# Substitutions in a nanobody against an MSMEG_0570 family protein

The target was a bacterial MSMEG_0570 family protein: MPEINFKIQWPDGKQETCYSPSLVVKKYFESGECYTVSDFVARSREALTIASDRVQAKYGFPCSRAIGQLQRIETTAKRYDASSDKQVTFLGFE

The starting nanobody, numbered sequentially along its chain, was: QVQLVESVGGLVQPGDSLRLSCAASGPTDSILLTAWFRQVPGKEREFVSHIGLAGTTKYADSVEGRFTISRDSAKRTVYLQMNTLAPEDTAAYYCAASSRWSSGDTGEDFFDSWGQGTLVTVSS

Folding the sequences together gives this model.
Amino acid sequence: MPEINFKIQWPDGKQETCYSPSLVVKKYFESGECYTVSDFVARSREALTIASDRVQAKYGFPCSRAIGQLQRIETTAKRYDASSDKQVTFLGFE
Amino acid sequence: QVQLVESVGGLVQPGDSLRLSCAASGPTDSILLTAWFRQVPGKEREFVSHIGLAGTTKYADSVEGRFTISRDSAKRTVYLQMNTLAPEDTAAYYCAASSRWSSGDTGEDFFDSWGQGTLVTVSS
């Protein structure tokens, strides 16, 4: 199952390389698009949960790396108000 | 083509509950988002709720706290549990599916596939 990385920029300008164990993440993001922090978290939760489920279907257990990635995204997102219009920029896939 | 079939609705009293189901068939692997809409005759269809494959949900303000959307992936079925029904909830309810995902406002044009609708009547 091909894995992929994606790169983002948080509203404070810091960049992060994120991991997905599945190409399903491509269905949820467009390179160069901006998403509110809450929208980015929602898309990440959908994509990384499905990616982990695909690993579980193939190997019998969830992907801890995908779960960890989602947890880091959620933790960083807590620095912003849930009603905030601040945005994450999706820089692309690697 | 994805096909969507809603369960039979019904006639209920104010305060009652009713659960609708939406069974999907065909190339359902393309579905990322499933939603319920409703339409009172003479009015536009209005968004009720949506759910993603991983369980992320959204509700219209008018139903939040009373309605719950849920999903059973094994049965390819999405449910709408409607509690504390009021006459204002009387409408034709439609299931819809999209190959795209959105966390926010979704209009009818966002959805690629639609069920035929099912009538829910809450007596006044």

All complexes were modeled, and the binding outcomes drawn from them are predictions, not measurements.

## 1. L32W and G52I

Making L32W and G52I was predicted to impair recognition severely. In the starting binder, Leu32 of CDR1 rested against target Lys27 and Tyr28, while Gly52 of CDR2 grazed target Glu46. The variant could not be placed reliably. Both substitutions added bulk, so crowding at either site was plausible, and the starting design remained the incumbent.

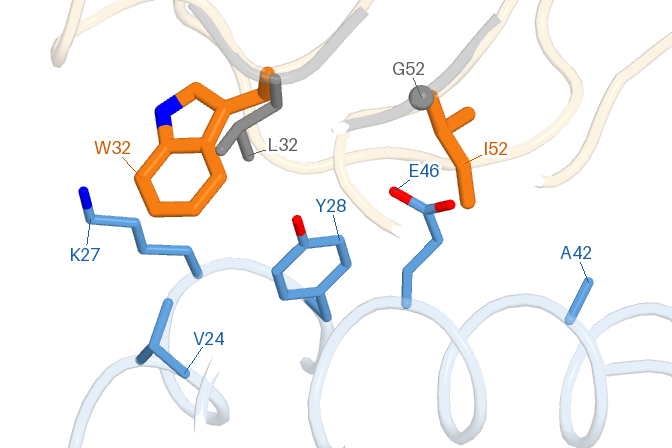
L32W and G52I are overlaid on the incumbent's pose near target Lys27, Tyr28 and Glu46, with old side chains gray, new ones orange and target residues blue. Here and below, any dashes link polar atoms that lie close in one sampled model; the discussion ignores those that don't recur across predictions.

## 2. L32H and W101R

L32H with W101R was expected to weaken binding greatly. The binder's Trp101, in CDR3, had lain against target Tyr28, Ala42, Arg43 and Glu46. No dependable pose emerged, perhaps because arginine replaced that aromatic surface with a positive charge beside Arg43, though the more polar His32 may have contributed.

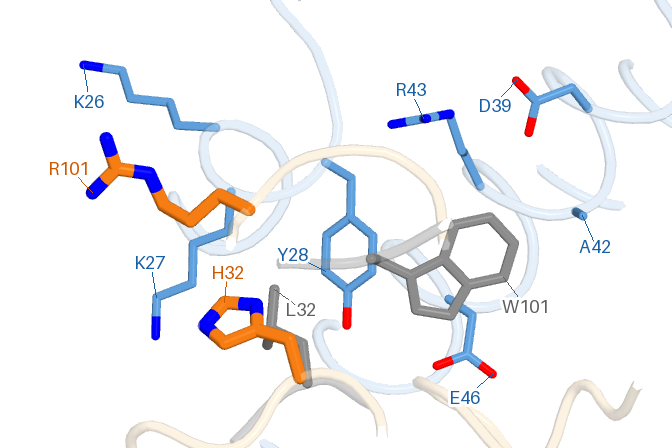
W101R and L32H are overlaid on the incumbent's pose beside target Lys27, Tyr28, Arg43 and Glu46.

## 3. D29Y and W101Q

The D29Y, W101Q variant showed a large drop in predicted affinity. Binder Asp29 had only brushed target Lys27, so losing the well-engaged Trp101 ring seemed the likelier cause, but the model gave no trustworthy complex in which to check.

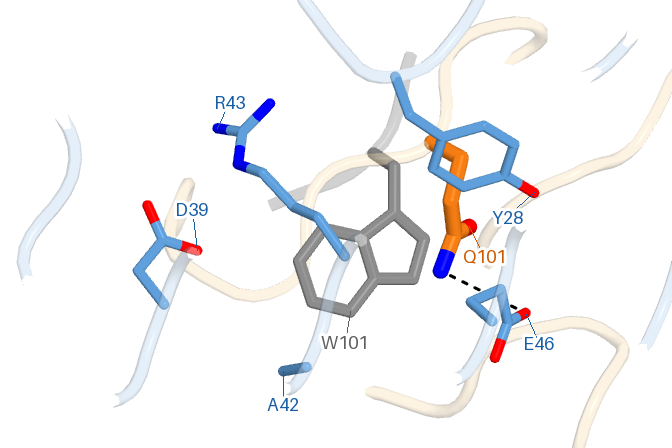
W101Q is shown among target Tyr28, Ala42, Arg43 and Glu46.

## 4. L32E and W101G

With L32E and W101G, modeled recognition deteriorated sharply, and the binder's placement became uncertain. Glycine removed the side chain at 101 altogether, and glutamate put a charge where leucine had met target Lys27 and Tyr28. Any attraction to that lysine apparently could not repay the lost nonpolar contact.

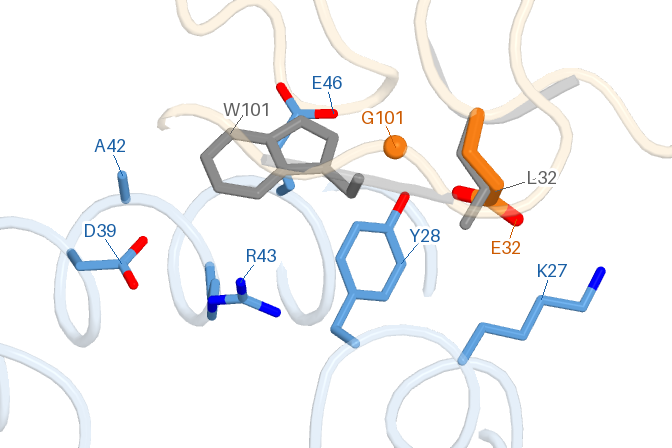
W101G and L32E are overlaid on the incumbent's pose near target Lys27, Tyr28, Ala42 and Arg43.

## 5. G104L and D105N

G104L with D105N was expected to improve binding, and the variant became the incumbent. Neither CDR3 position had touched the target consistently. Now Leu104 leaned on target Asp39, and binder Ser103 added a backbone hydrogen bond to its existing side-chain bond with that aspartate. Asn105 still made no lasting contact, although an indirect contribution could not be excluded.

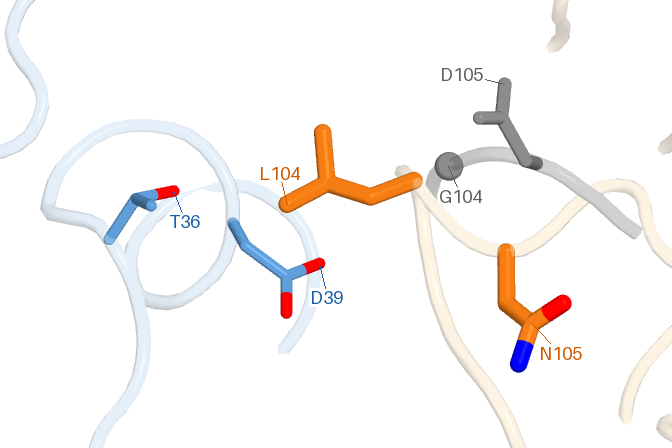
G104L and D105N are shown with target Thr36 and Asp39.

## 6. W101D and S103H

W101D with S103H reduced computed affinity, and the binder adopted a different pose. Asp101 formed a salt bridge with target Arg43 and a backbone-to-backbone hydrogen bond with Lys27. His103 left target Asp39 for Glu33, Cys34 and Tyr35. These new interactions seemed a poor exchange for the aromatic packing and the serine's hydrogen bonds.

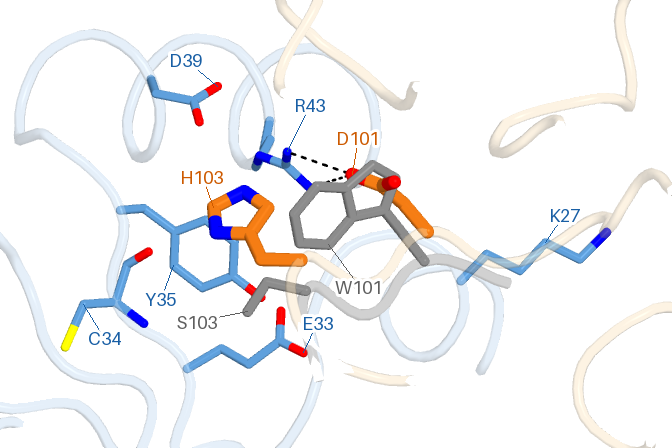
W101D and S103H are shown near target Lys27, Glu33, Cys34, Tyr35 and Arg43, with the incumbent overlaid on the new pose.

## 7. L32Y and G52A

Introducing L32Y and G52A made predicted recognition much poorer and left no convincing pose. As in trial 1, both positions grew. Either the ring fitted badly against target Lys27 and Tyr28, or even a methyl group disturbed CDR2 beside target Glu46, or both.

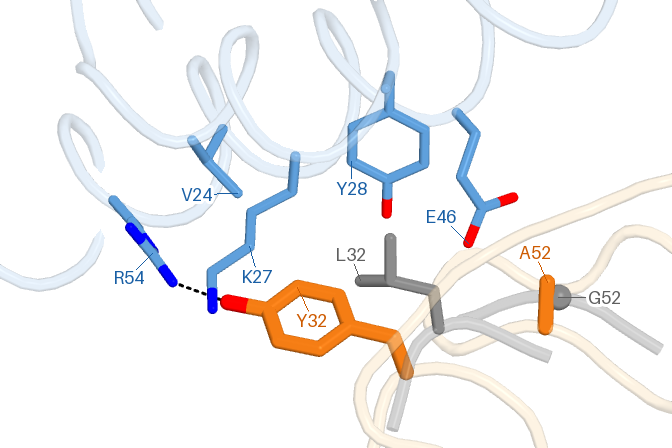
L32Y and G52A are shown with target Val24, Lys27, Tyr28 and Glu46.

## 8. L53I and W101I

L53I with W101I was expected to weaken binding markedly. Binder Leu53 had contacted target Ile50 while its backbone hydrogen-bonded to Glu46. The variant had no well-defined placement, suggesting that hydrophobicity alone was insufficient: isoleucine branches close to the backbone and lacks tryptophan's flat face.

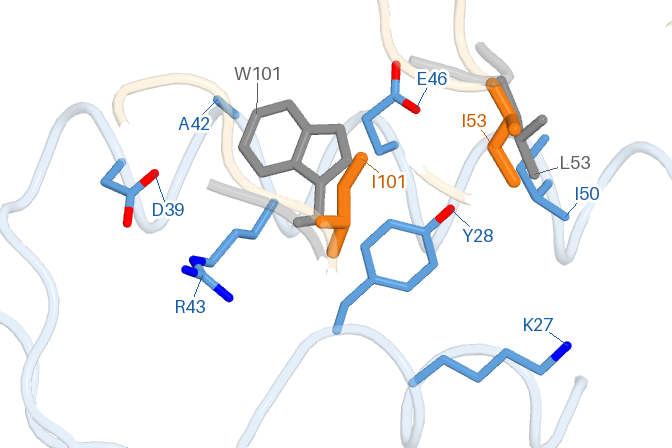
W101I and L53I are overlaid on the incumbent's pose near target Tyr28, Arg43, Glu46 and Ile50.

## 9. L53M and A54K

In the modeled complex, L53M with A54K was an affinity-reducing change. Lys54 kept alanine's contacts with target Glu46, Thr49 and Ile50 and added a salt bridge to target Asp53. Binder Met53 retained the backbone bond to Glu46 but lost the contact with Ile50, which may have mattered more than the new ion pair.

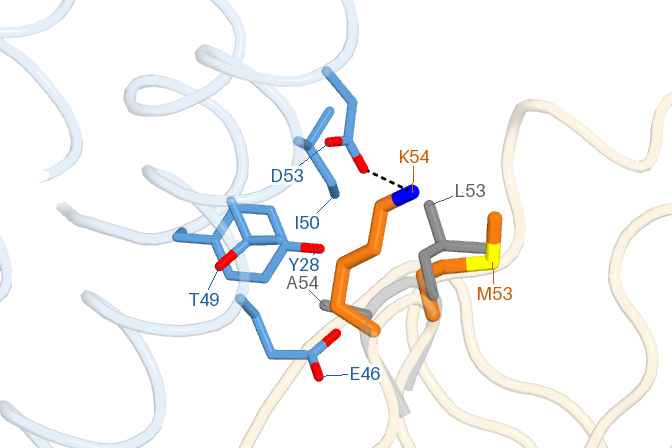
A54K and L53M are shown with target Glu46, Thr49, Ile50 and Asp53.

## 10. D29P and A54F

Once D29P and A54F were made, computed recognition fell steeply. In the incumbent, the Asp29 backbone hydrogen-bonded to target Lys27, and Ala54 sat against target Glu46, Thr49 and Ile50. Proline may have distorted CDR1, or phenylalanine may have pushed CDR2 off the helix; the pose was too uncertain to tell.

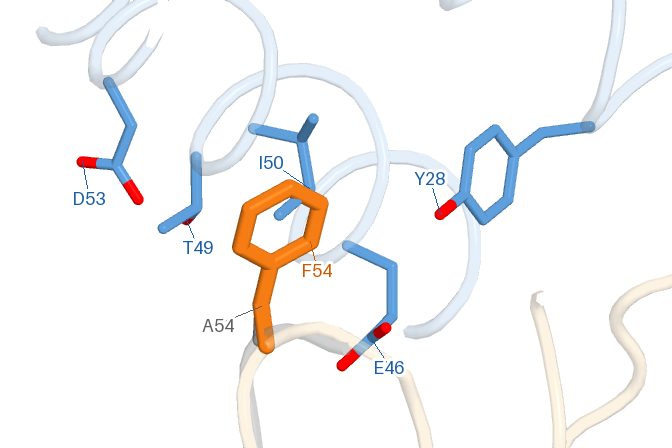
A54F is overlaid on the incumbent's pose beside target Glu46, Thr49 and Ile50.

## 11. L53R and L104F

L53R with L104F was expected to weaken binding. Arg53 preserved the contacts with target Glu46 and Ile50, but Phe104 only skimmed target Asp39. The backbone hydrogen bonds from binder Trp101 to target Arg43 and from Ser103 to Asp39 also disappeared, suggesting a less snugly seated CDR3.

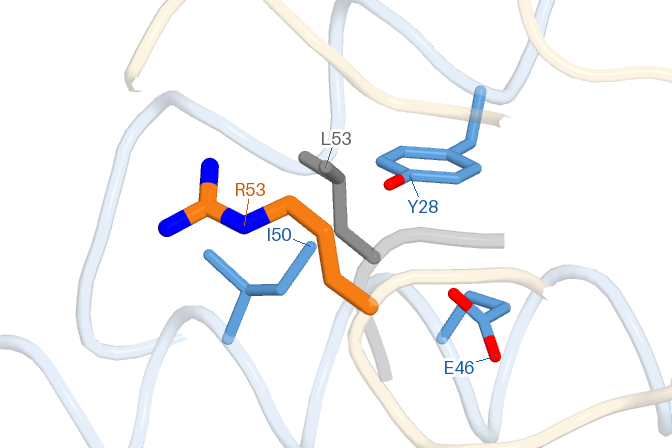
L53R is shown with target Tyr28, Glu46 and Ile50.

## 12. L32F and S103F

The L32F, S103F variant had much lower predicted affinity. Phe32 reached target Val24 as well as Lys27 and Tyr28. Phe103, however, traded serine's hydrogen bonds to target Asp39 for contact with Ala42, and binder Trp101 lost its backbone bond to Arg43. Extra nonpolar contact apparently did not replace those polar links.

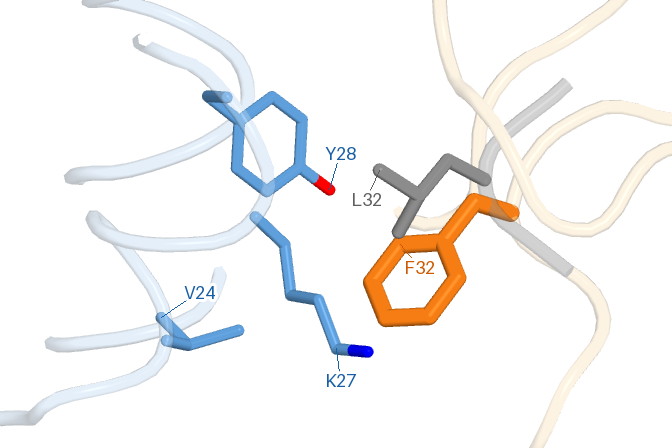
L32F is shown against target Val24, Lys27 and Tyr28.

## 13. G52E and G55V

With G52E and G55V, recognition was predicted to deteriorate badly, and no credible complex was found. Both glycines had lain by target Glu46, with Gly55 hydrogen-bonding through its backbone. A new carboxylate could have repelled Glu46, and either side chain could have strained a turn suited to glycine.

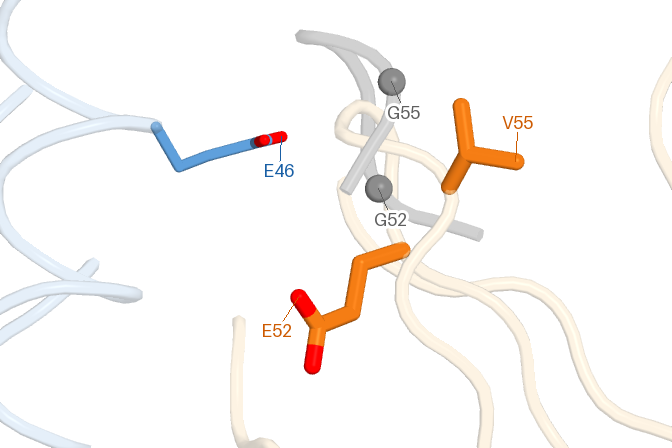
G55V and G52E are shown around target Glu46.

## 14. L32F and S103A

L32F with S103A was expected to weaken binding substantially. Phe32 again reached target Val24, while Ala103 lost the hydrogen bonds to target Asp39 and scarcely met Ala42. The binder also lost Leu104's contact with Asp39 and Trp101's backbone bond to Arg43. Similar results with small and large replacements pointed to the missing serine hydroxyl, although both variants shared Phe32.

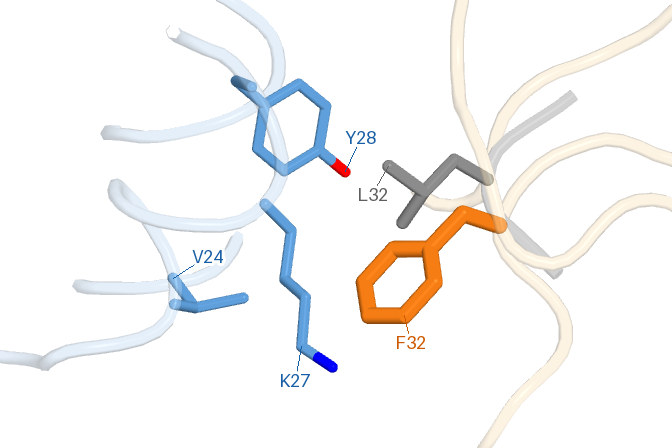
L32F is shown beside target Val24, Lys27 and Tyr28.

## 15. G52A and S102T

G52A with S102T strongly reduced modeled affinity. Ala52 still grazed target Glu46, but binder Gly55 and Thr56 lost their hydrogen bonds to it. Thr102 gave up serine's light contact with target Asp39 and Arg43. The disruption in CDR2 suggested that position 52 had no room for a side chain, consistent with trials 1, 7 and 13.

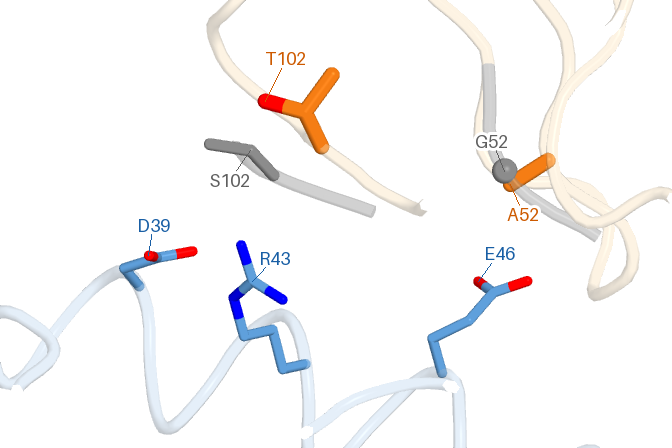
G52A and S102T are shown with target Asp39, Arg43 and Glu46.

## 16. L53F and S102Y

Making L53F and S102Y was predicted to worsen recognition greatly. Binder Phe53 kept leucine's contacts and reached target Asp53, while Tyr102 only brushed target Arg43. The pose shifted, costing the binder Ser103's backbone bond and Leu104's contact with target Asp39. Accommodating the larger rings may have unseated CDR3.

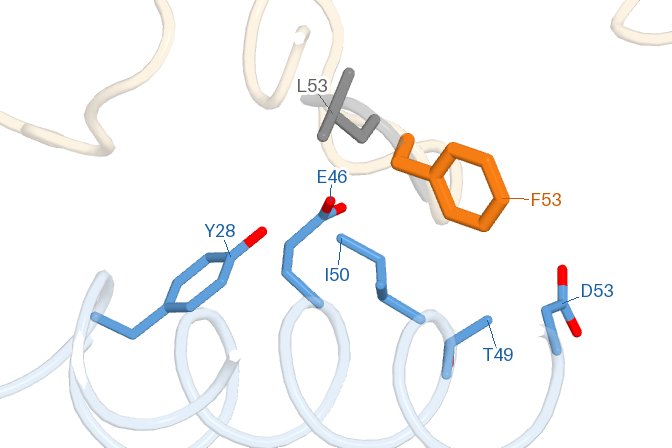
L53F is shown with target Glu46, Ile50 and Asp53.

## 17. W101F and D109S

W101F with D109S was expected to improve binding greatly, and the variant became the incumbent. Phe101 retained tryptophan's contacts with target Tyr28, Ala42, Arg43 and Glu46, including the backbone bond to Arg43. Binder position 109 made no persistent contact before or after, so the contacts did not explain the gain. The smaller ring may have fitted better, or removing a negative charge may have helped indirectly.

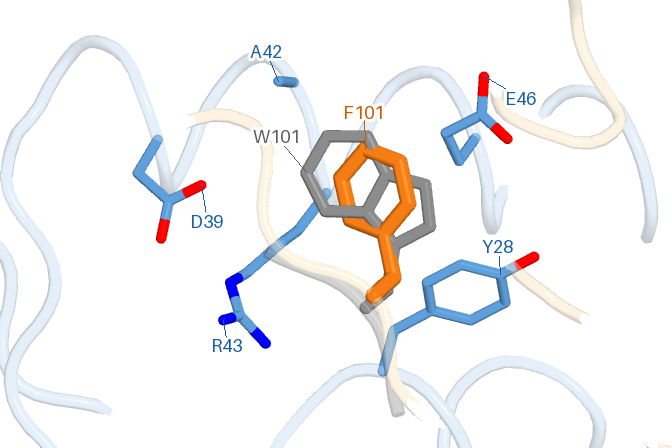
W101F is shown among target Tyr28, Ala42, Arg43 and Glu46.

## 18. L32K and S103A

The L32K, S103A variant suffered a large loss of computed affinity and took a different pose. Lys32 left target Lys27 and Tyr28 and lay against the like-charged Arg45, while Ala103 moved from target Asp39 to Ile50. Removing a nonpolar contact and a hydrogen-bonding group together probably destabilized the original arrangement.

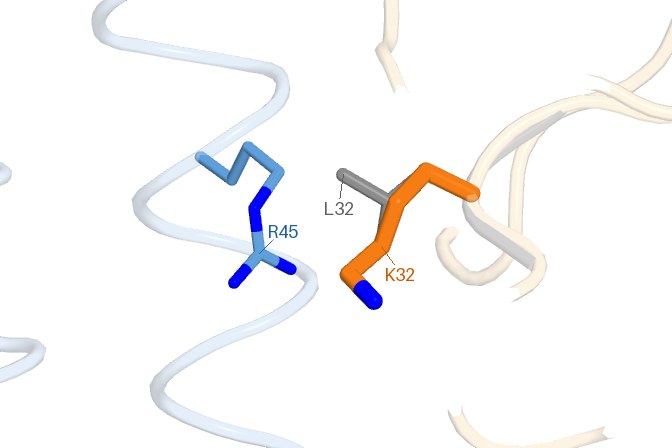
L32K is shown near target Arg45, with the incumbent overlaid on the new pose.

## The final design and what the target wants

The best design carried G104L, D105N, W101F and D109S, and its sequence was: QVQLVESVGGLVQPGDSLRLSCAASGPTDSILLTAWFRQVPGKEREFVSHIGLAGTTKYADSVEGRFTISRDSAKRTVYLQMNTLAPEDTAAYYCAASSRFSSLNTGESFFDSWGQGTLVTVSS

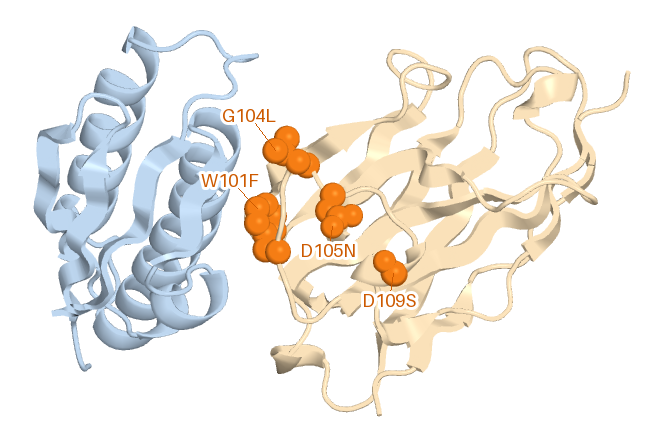
The whole final complex is shown with the target pale blue, the binder pale orange and the substituted side chains as orange spheres.

This design had a confidently modeled interface on a mostly helical surface and was predicted to bind far better than the start. Because substitutions came in pairs, preferences at individual positions remained inferences.

In CDR3, the predictions favored an aromatic ring at 101, phenylalanine in the best design, against target Tyr28, Ala42, Arg43 and Glu46. They also favored Ser103 hydrogen-bonding to target Asp39, with Leu104 resting alongside. In CDR2, they favored a compact turn, with glycines at 52 and 55, that offered target Glu46 the backbone of residues 53 to 56 and the Thr56 hydroxyl. Binder Leu53 suited target Ile50, the small Ala54 suited Glu46 and Thr49, and in CDR1, Leu32 suited target Lys27 and Tyr28.

The predictions disfavored variants with a nonaromatic residue at 101, a ring or charge at 32, added bulk in the CDR2 turn, or no hydroxyl at 103. Extra contacts brought no predicted net benefit when the hydrogen bonds to target Asp39 or the packing against Ile50 were lost along the way.